The target, a membrane-binding protein from Flavobacterium: MRNFLMIAVLMVTGLSFGQSKTPQLEEVNGMVKATYFYENGAVEQVGFFKNGLLEGKWVSYNADGSKQAIAEYENGKKVGKWFFWNNTSLNEVDYTENRIAMTKSWKSEAIANKN

The starting binder, a 125-residue nanobody: EVQLVESGGGVVQPGGSLRLSCAASGFTLSYYVMYWYRQAAGIERELIAAILFGGYTYYVDSVKGRFTISRDNSENTMYLQMNSLRAEDTGLYYCARLNFDENLIGRGDDDRYSWGQGTLVTVSS

Co-folded model of the target and the binder:
């Protein structure tokens, strides 16, 4: 996953199997904040639960730390503006209670040209 | 392969009890947020209970004090103990896993959950 000392990084990456699957939990303002990690310890996803359901802003990251997606939930339902990054585009999906209300895409010519 | 198999449904009189089971295979149940949902005829599925990490549990108001969600890690099975059953508890009961192996932030409508096939609970008056 990530380079380390030649021997130590390889040994650490090989030994981290299964140990990062449980998120770190923290009670915050009547919600439970959950932080999920990749095997290398980088943040994979972070967001909140309220009453057992996904709530508020959720952010996912690629293993290199760049953003992968931004989401919003209310009572476990998809709401608001959602953003997804991929190699060639940024996509926006507007939700109303799990239903797609609108989609919009921006093609990143800079990202596409670099690869 | 991820599989969830519900069992324990049946016909029961009002005031009776049932215990539902959700047997999980292909993953370790205790690593995931797990849910019980129910679906009455003509109504979309509704959350009734959740079990999170660290022993956090949640119930909707209509089942608080009557239903208890739990898990047995040695059996890789989640349970729903339902007491003091009422006619409005009739429905198809599903267990669900919140998927963290996939990005929680999917664009699809149902890509965040893995579902069982359901077990029917009928509370007959």
């Amino acid at each position: 996953m990530r380079n380390f000392l030649m021997i130590a990084v390889l040994m650490v990456t090989g030994l981290s199997f299964g140990q990062s699957k449980t998120p770190q939990l923290e009670e915050v303002n009547g919600m439970v904040k959950a932080t999920y990690f990749y095997e290398n310890g980088a943040v994979e996803q972070v967001g909140f639960f309220k009453n057992g359901l996904l709530e508020g802003k959720w952010v996912s990251y690629n293993a290199d730390g760049s953003k992968q997606a931004i989401a919003e939930y209310e009572n476990g339902k998809k709401v608001g503006k959602w953003f997804f990054w991929n190699n060639t585009s940024l996509n926006e999906v507007d939700y109303t209670e799990n239903r797609i209300a609108m989609t919009k895409s921006w093609k990143s010519e800079a990202i596409a040209n670099k690869n | 392969e991820v599989q969830l198999v519900e069992s324990g449904g049946g016909v029961v009189q009002p005031g009776g009890s049932l215990r539902l089971s959700c047997a999980a295979s292909g993953f370790t149940l205790s690593y995931y947020v797990m849910y019980w949902y129910r679906q009455a005829a003509g109504i979309e599925r509704e959350l009734i209970a959740a079990i999170l990490f660290g022993g956090y549990t949640y119930y909707v108001d209509s089942v608080k004090g009557r239903f208890t969600i739990s898990r047995d890690n040695s059996e890789n099975t989640m349970y729903l103990q339902m007491n003091s059953l009422r006619a409005e508890d009739t429905g198809l009961y599903y267990c669900a896993r919140l998927n963290f192996d996939e990005n929680l932030i999917g664009r699809g409508d149902d890509d965040r959950y893995s579902w069982g096939q359901g077990t029917l609970v009928t509370v007959s008056s």

The site lay mainly across the target's strands. CDR1 and CDR2 covered target Leu25, Phe49 and the loop around Gly52, while CDR3 reached toward target Gln45, Trp58 and Lys78. Residues are numbered sequentially along each chain, not by an antibody scheme. All structures and outcomes here came from computation, not measurement. Each design was compared with its parent, the best design up to that point.

## Design 1: Y35F

Y35F, in CDR1, greatly reduced predicted binding. Binder Tyr35 had hydrogen-bonded to the backbone of target Gly52, and the variant could not be placed reliably. Phenylalanine lacks only the hydroxyl, which suggests that this bond anchored the binder.

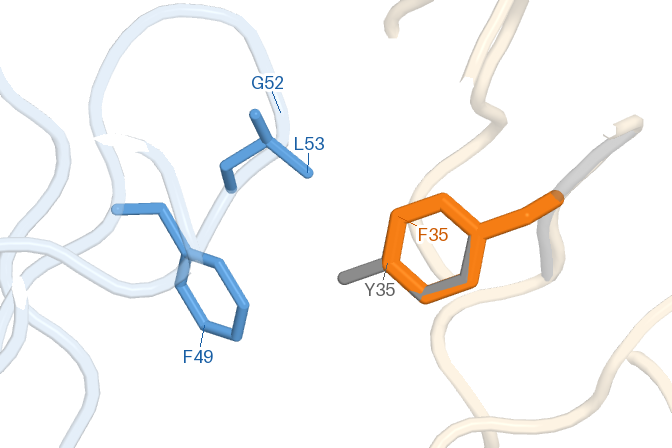
Y35F overlaid on the parent's pose, with the old side chain gray, the new orange, and target Phe49, Gly52 and Leu53 blue. These views use one predicted model apiece and draw its polar contacts as dashes; the text goes by what most predictions agree on, which may be fewer bonds.

## Design 2: Y58N

With Y58N, in CDR2, the design came out far behind in the prediction. Binder Tyr58 had rested against target Asn51 and Gly52. No dependable pose emerged, but asparagine was probably too small to cover that loop.

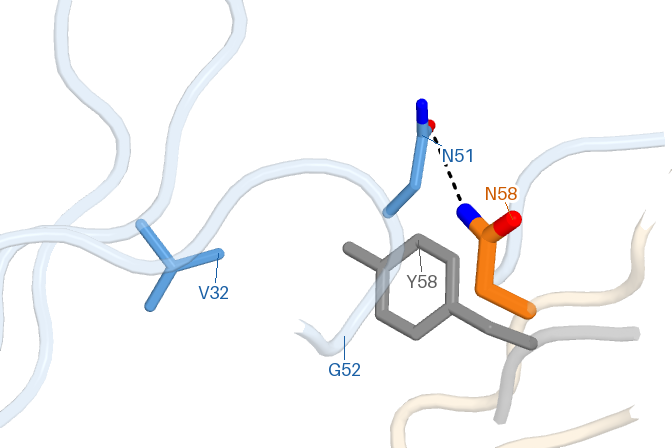
Y58N beside target Val32, Asn51 and Gly52.

## Design 3: Y58L

Y58L also sharply reduced predicted binding and left the pose uncertain. Hydrophobicity alone apparently could not replace tyrosine, whose flat ring suits the exposed backbone around a glycine such as target Gly52.

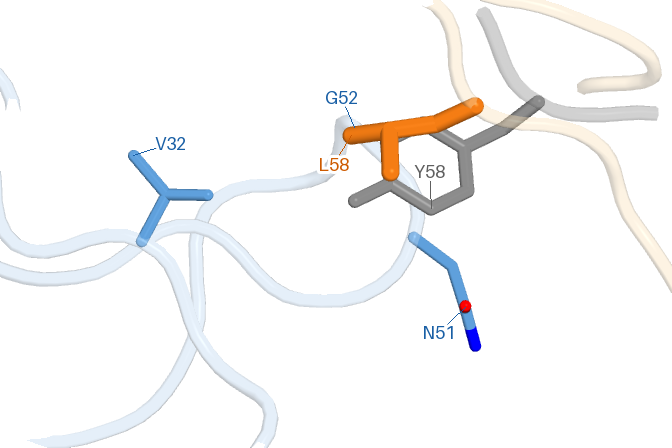
Y58L beside target Val32, Asn51 and Gly52.

## Design 4: V33K

Predicted binding fell steeply with V33K, in CDR1. Binder Val33 had packed against target Phe49. The variant had no reliable pose, plausibly because a long, charged lysine is costly to bury at a nonpolar contact.

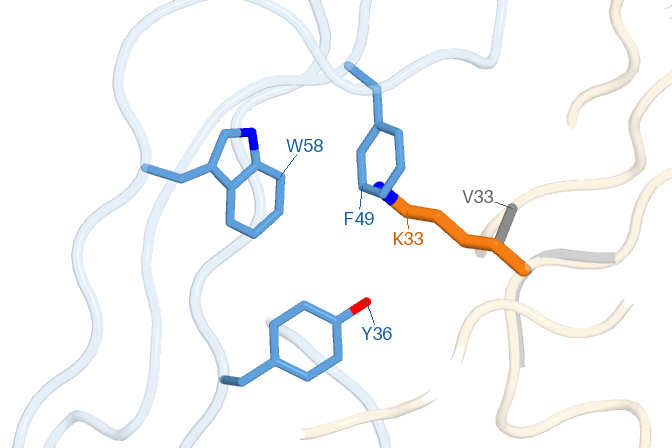
V33K overlaid on the parent's pose, with target Tyr36, Phe49 and Trp58.

## Design 5: A50L

The CDR2 change A50L finished far behind in the prediction. Binder Ala50 had only grazed target Gly52, yet leucine left no trustworthy pose. A light contact can conceal a tight space, and leucine probably overfilled it.

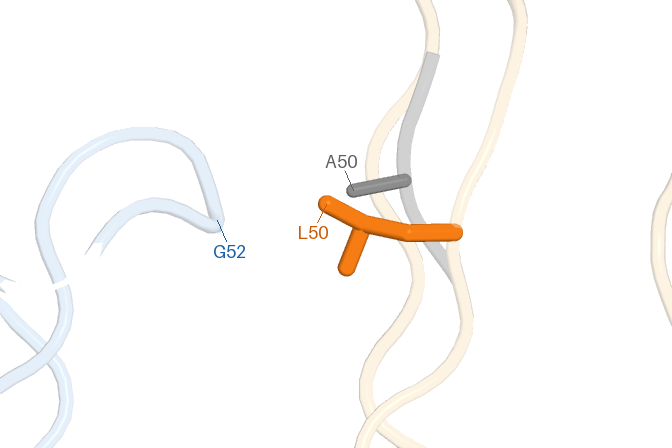
A50L beside target Gly52.

## Design 6: Y56A, G108K, D109Y

Together, Y56A in CDR2 and G108K and D109Y in CDR3 reduced predicted binding. Binder Tyr56 had hydrogen-bonded to target Glu27, and the binder's Gly108 backbone to target Lys78; binder Asp109 made only glancing contacts. Placing lysine near lysine may have hurt, but the pose was uncertain and no change was isolated.

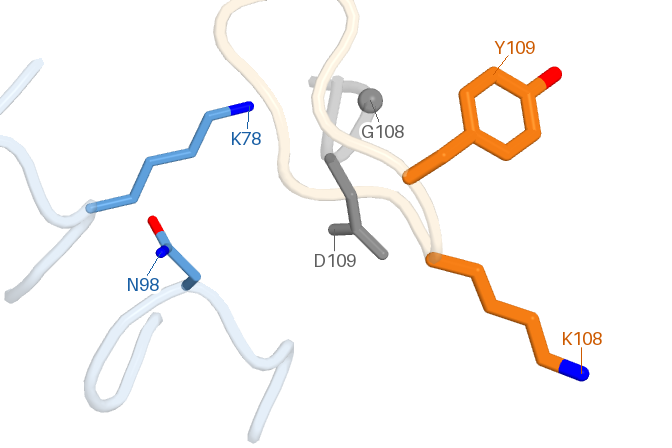
G108K and D109Y overlaid on the parent's pose, with target Lys78 and Asn98.

## Design 7: Y35W

Y35W strongly reduced predicted binding, with no convincing pose. Tryptophan can donate a hydrogen bond, but its bulk and geometry probably prevented it from meeting the target's Gly52 backbone as tyrosine had.

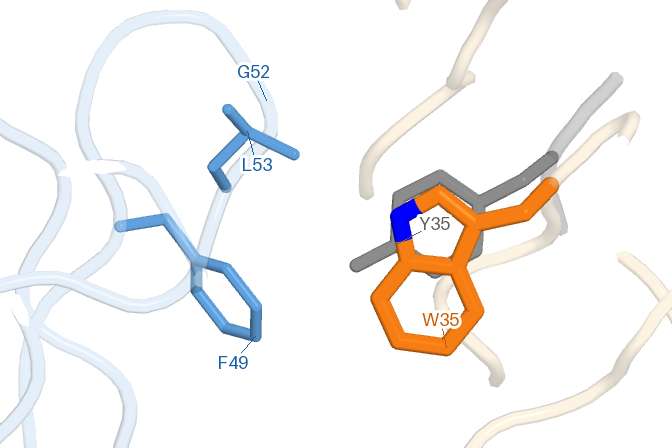
Y35W beside target Phe49, Gly52 and Leu53.

## Design 8: L52F, F53Y, R112Q

L52F and F53Y in CDR2, with R112Q in CDR3, left predicted binding essentially unchanged. Binder Phe52 added packing against target Leu25, and binder Tyr53 hydrogen-bonded to target Tyr36. Binder position 112 traded target Leu54 and Tyr73 for a bond to the Gly76 backbone, while binder Tyr56 lost target Glu27. Gains and losses may have cancelled, and the starting design remained the parent.

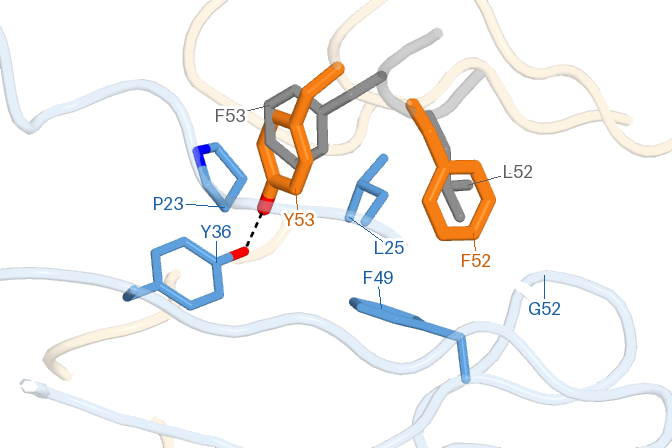
L52F and F53Y among target Pro23, Leu25, Tyr36, Phe49 and Gly52.

## Design 9: N103R, L104R, R112L

The CDR3 changes N103R, L104R and R112L greatly improved predicted binding and were carried forward. Binder position 103 exchanged a hydrogen bond with target Gln68 for a salt bridge with target Glu44. Binder Leu112 still packed against target Tyr73, without arginine's positive charge near target Lys78. Binder Arg104 gave up most of leucine's contacts. Better charge matching plausibly outweighed that loss, though no single change could be credited.

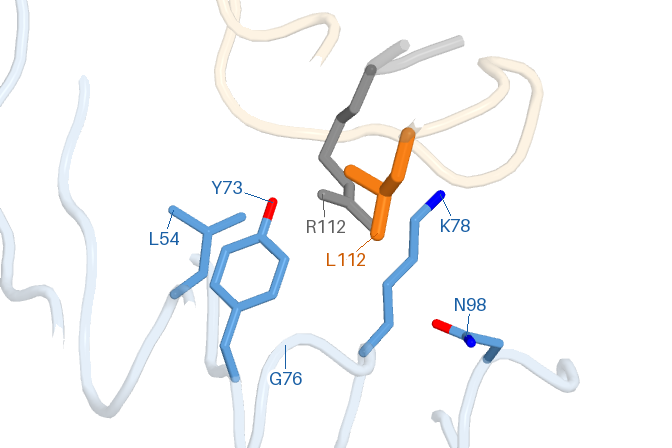
R112L among target Leu54, Tyr73, Gly76, Lys78 and Asn98.

## Design 10: E102P

E102P, in CDR3, came out ahead in the prediction and became the parent. Binder Glu102 had formed a salt bridge with target Lys21 but also lain against target Glu44. Proline instead packed against target Tyr36, its backbone hydrogen-bonding to target Gln45. Separating two acids and stiffening the loop may both have helped.

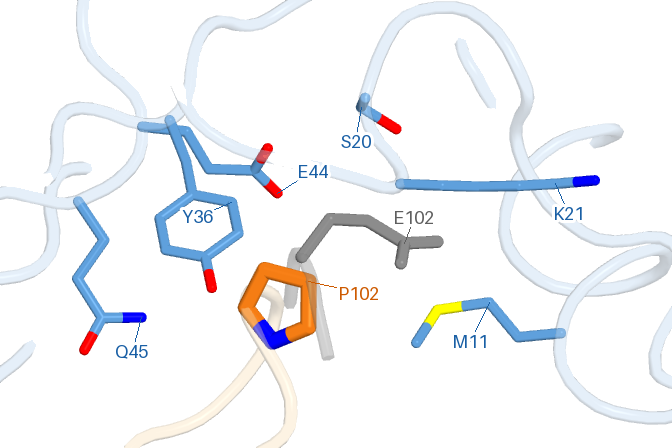
E102P among target Met11, Ser20, Lys21, Tyr36, Glu44 and Gln45.

## Design 11: Y31D, P102L, L112I

Predicted binding was reduced by Y31D in CDR1 combined with P102L and L112I. Binder Asp31, like the tyrosine, hardly met the target. Binder Leu102 left target Tyr36 for the Trp58 strand, and binder position 112 moved from target Leu54 to Lys78. Losing proline's rigidity was one possible cost, but the contacts offered no clear explanation.

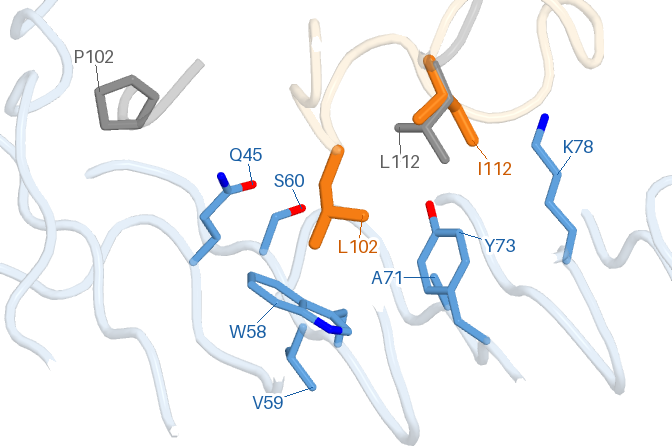
P102L and L112I, with the parent overlaid on the new pose, near target Gln45, Trp58, Ser60 and Lys78.

## Design 12: Y31R, G55S

Y31R in CDR1 and G55S in CDR2 improved predicted binding, and both were kept. Binder Arg31 packed against target Ser20 and Thr22, a polar stretch that tyrosine had only skimmed, while binder Ser55 newly brushed target Leu25. The pose shifted, bringing binder Phe53 and Phe100 onto target Phe49. Either change could have encouraged this aromatic clustering.

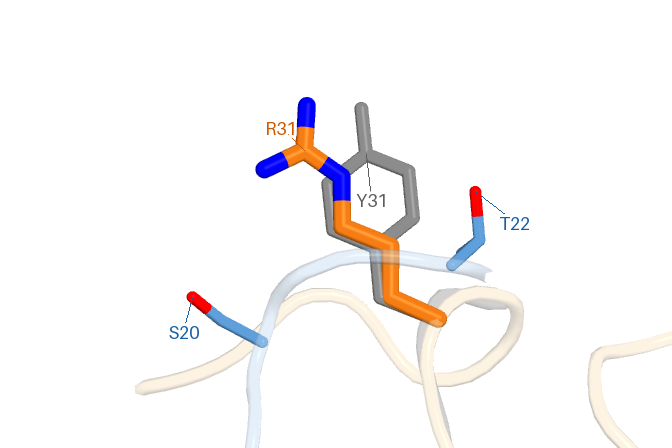
Y31R, with the parent overlaid on the new pose, beside target Ser20 and Thr22.

## Design 13: F53N

F53N put the design far behind in the prediction. Binder Phe53 had spanned target Pro23, Leu25 and Phe49; in a shifted pose, asparagine reached only Leu25. A small polar amide seemed a poor cover for this hydrophobic patch.

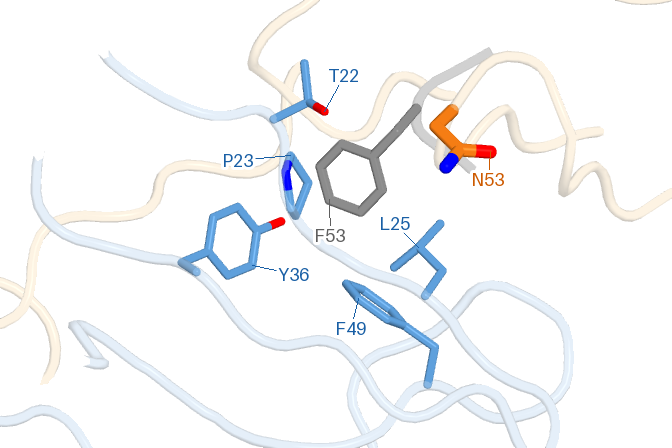
F53N among target Thr22, Pro23, Leu25, Tyr36 and Phe49.

## Design 14: R103N, R104L

Restoring two starting residues, through R103N and R104L, reduced predicted binding. Binder position 103 lost its salt bridge to target Glu44, and position 104 its packing against target Phe17. This supported a contribution from the arginine pair without separating their roles.

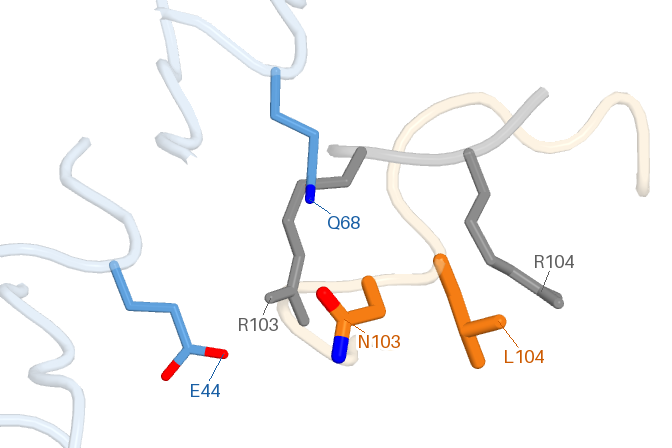
R103N and R104L, with the parent overlaid on the new pose, near target Glu44 and Gln68.

## Design 15: P102M, R103M

P102M with R103M came out about level in the prediction, so the parent stayed. In a shifted pose, the salt bridge to target Glu44 disappeared, but binder Met102 spread over target Trp58 to Ser60 and Ala69 to Ala71, and binder Met103 reached target Phe84. Broader nonpolar packing may have compensated for the lost charge pair.

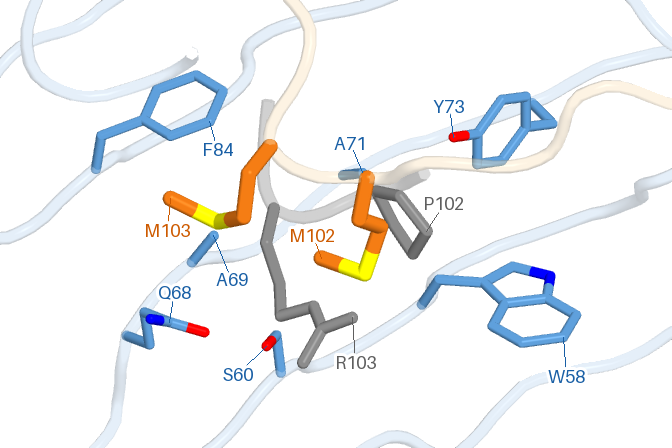
P102M and R103M near target Trp58, Ser60, Gln68, Ala69, Ala71 and Phe84.

## Design 16: Y35M, L52A, Y56A

Combining Y35M, L52A and Y56A severely reduced predicted binding, leaving no credible pose. Binder Leu52 had covered target Val32 and Phe49, and binder Tyr56 had covered target Leu25, Glu27 and Val32. Alanines offer much less surface, although the earlier changes at binder Tyr35 suggested that losing its hydroxyl could have sufficed.

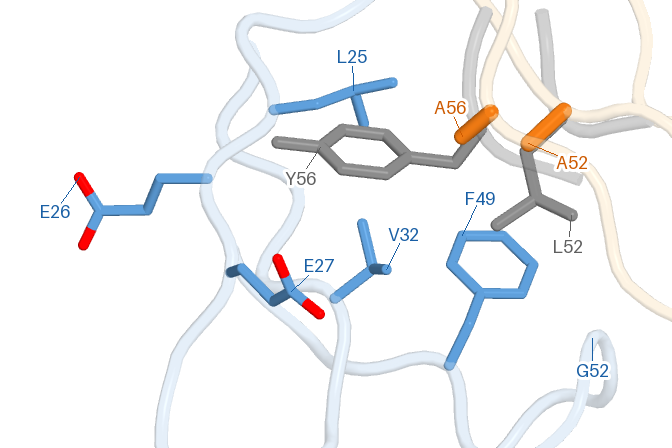
L52A and Y56A overlaid on the parent's pose, near target Leu25, Glu27, Val32 and Phe49.

## Design 17: R107H, L112I, Y113P

With R107H, L112I and Y113P in CDR3, the design fell behind in the prediction. Binder position 112 lost its packing against target Lys78, while positions 107 and 113 had little contact before or after. The pose moved, and binder Phe100 left target Phe49. Proline or the branched isoleucine may have reshaped the loop.

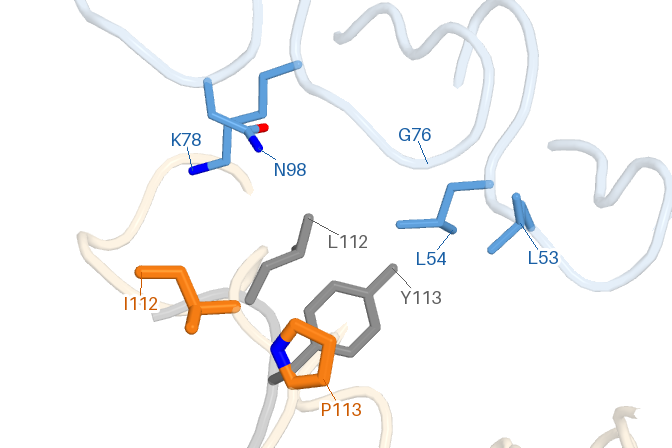
L112I and Y113P near target Leu53, Leu54, Gly76, Lys78 and Asn98.

## Design 18: Y56V

Predicted binding was effectively unchanged by Y56V, which was not kept. Binder Tyr56 had lain across target Leu25, Glu27 and Val32, whereas valine merely brushed Leu25 and Val32. The ring's contacts apparently contributed little.

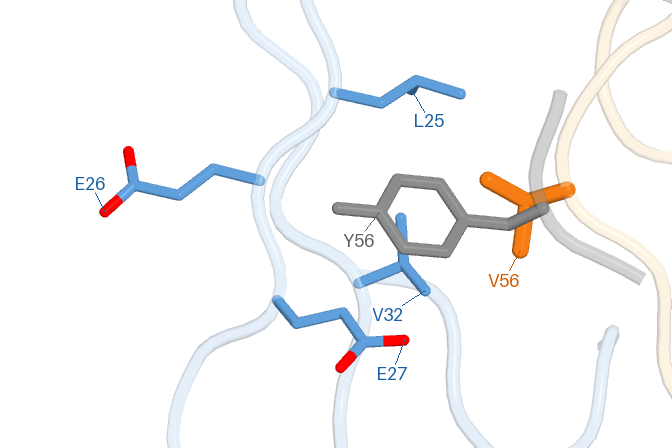
Y56V beside target Leu25, Glu26, Glu27 and Val32.

## Design 19: R31S, A50V

R31S and A50V together reduced predicted binding. Binder Ser31 scarcely reached target Ser20 and Thr22. As the pose shifted, binder Val50 pressed against target Gly52, and binder Tyr35 lost its packing there. Either the shorter reach of serine or crowding by valine could have been responsible.

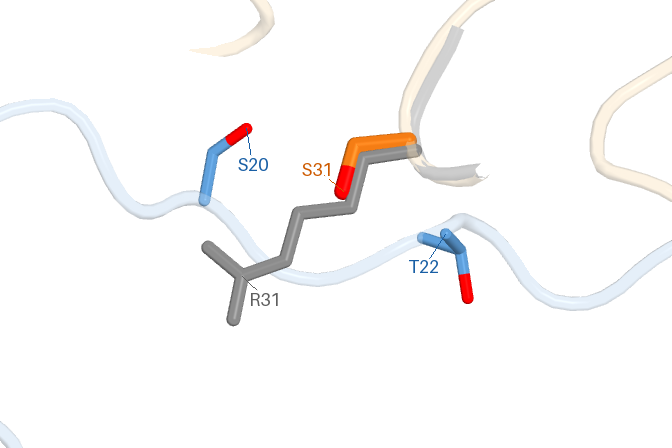
R31S beside target Ser20 and Thr22.

## The final design and the target's preferences

Design 12 was the best overall, far ahead of the start in the prediction, with a confidently modelled interface. It carried Y31R, G55S, E102P, N103R, L104R and R112L.

Its sequence: EVQLVESGGGVVQPGGSLRLSCAASGFTLSRYVMYWYRQAAGIERELIAAILFGSYTYYVDSVKGRFTISRDNSENTMYLQMNSLRAEDTGLYYCARLNFDPRRIGRGDDDLYSWGQGTLVTVSS

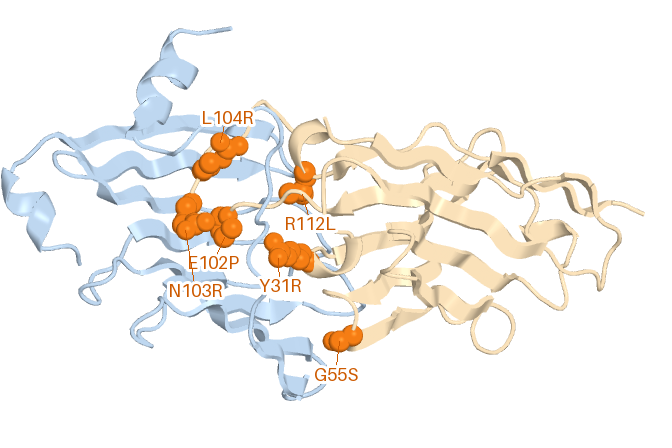
The final complex, with the target pale blue, the binder pale orange and side chains that differ from the start as orange spheres.

Around the target's Gly52 loop, the predictions favored binder Tyr35 with its hydroxyl, a flat ring at binder position 58 and a small alanine at 50. The target's hydrophobic Leu25 and Phe49 patch was best matched by nonpolar binder residues, notably Val33 and Phe53. Charge at binder position 33, bulk at 50 and a small polar residue at 53 were changes to avoid, whereas 56 tolerated valine.

In CDR3, the predictions favored proline over glutamate at 102, arginines at 103 and 104, and uncharged leucine at 112, although paired methionines at 102 and 103 did about as well. They also favored the long, polar binder Arg31 beside target Ser20 and Thr22. Apart from the proline, these preferences rested on combined changes, but they suggested keeping like charges away from target Glu44 and Lys78.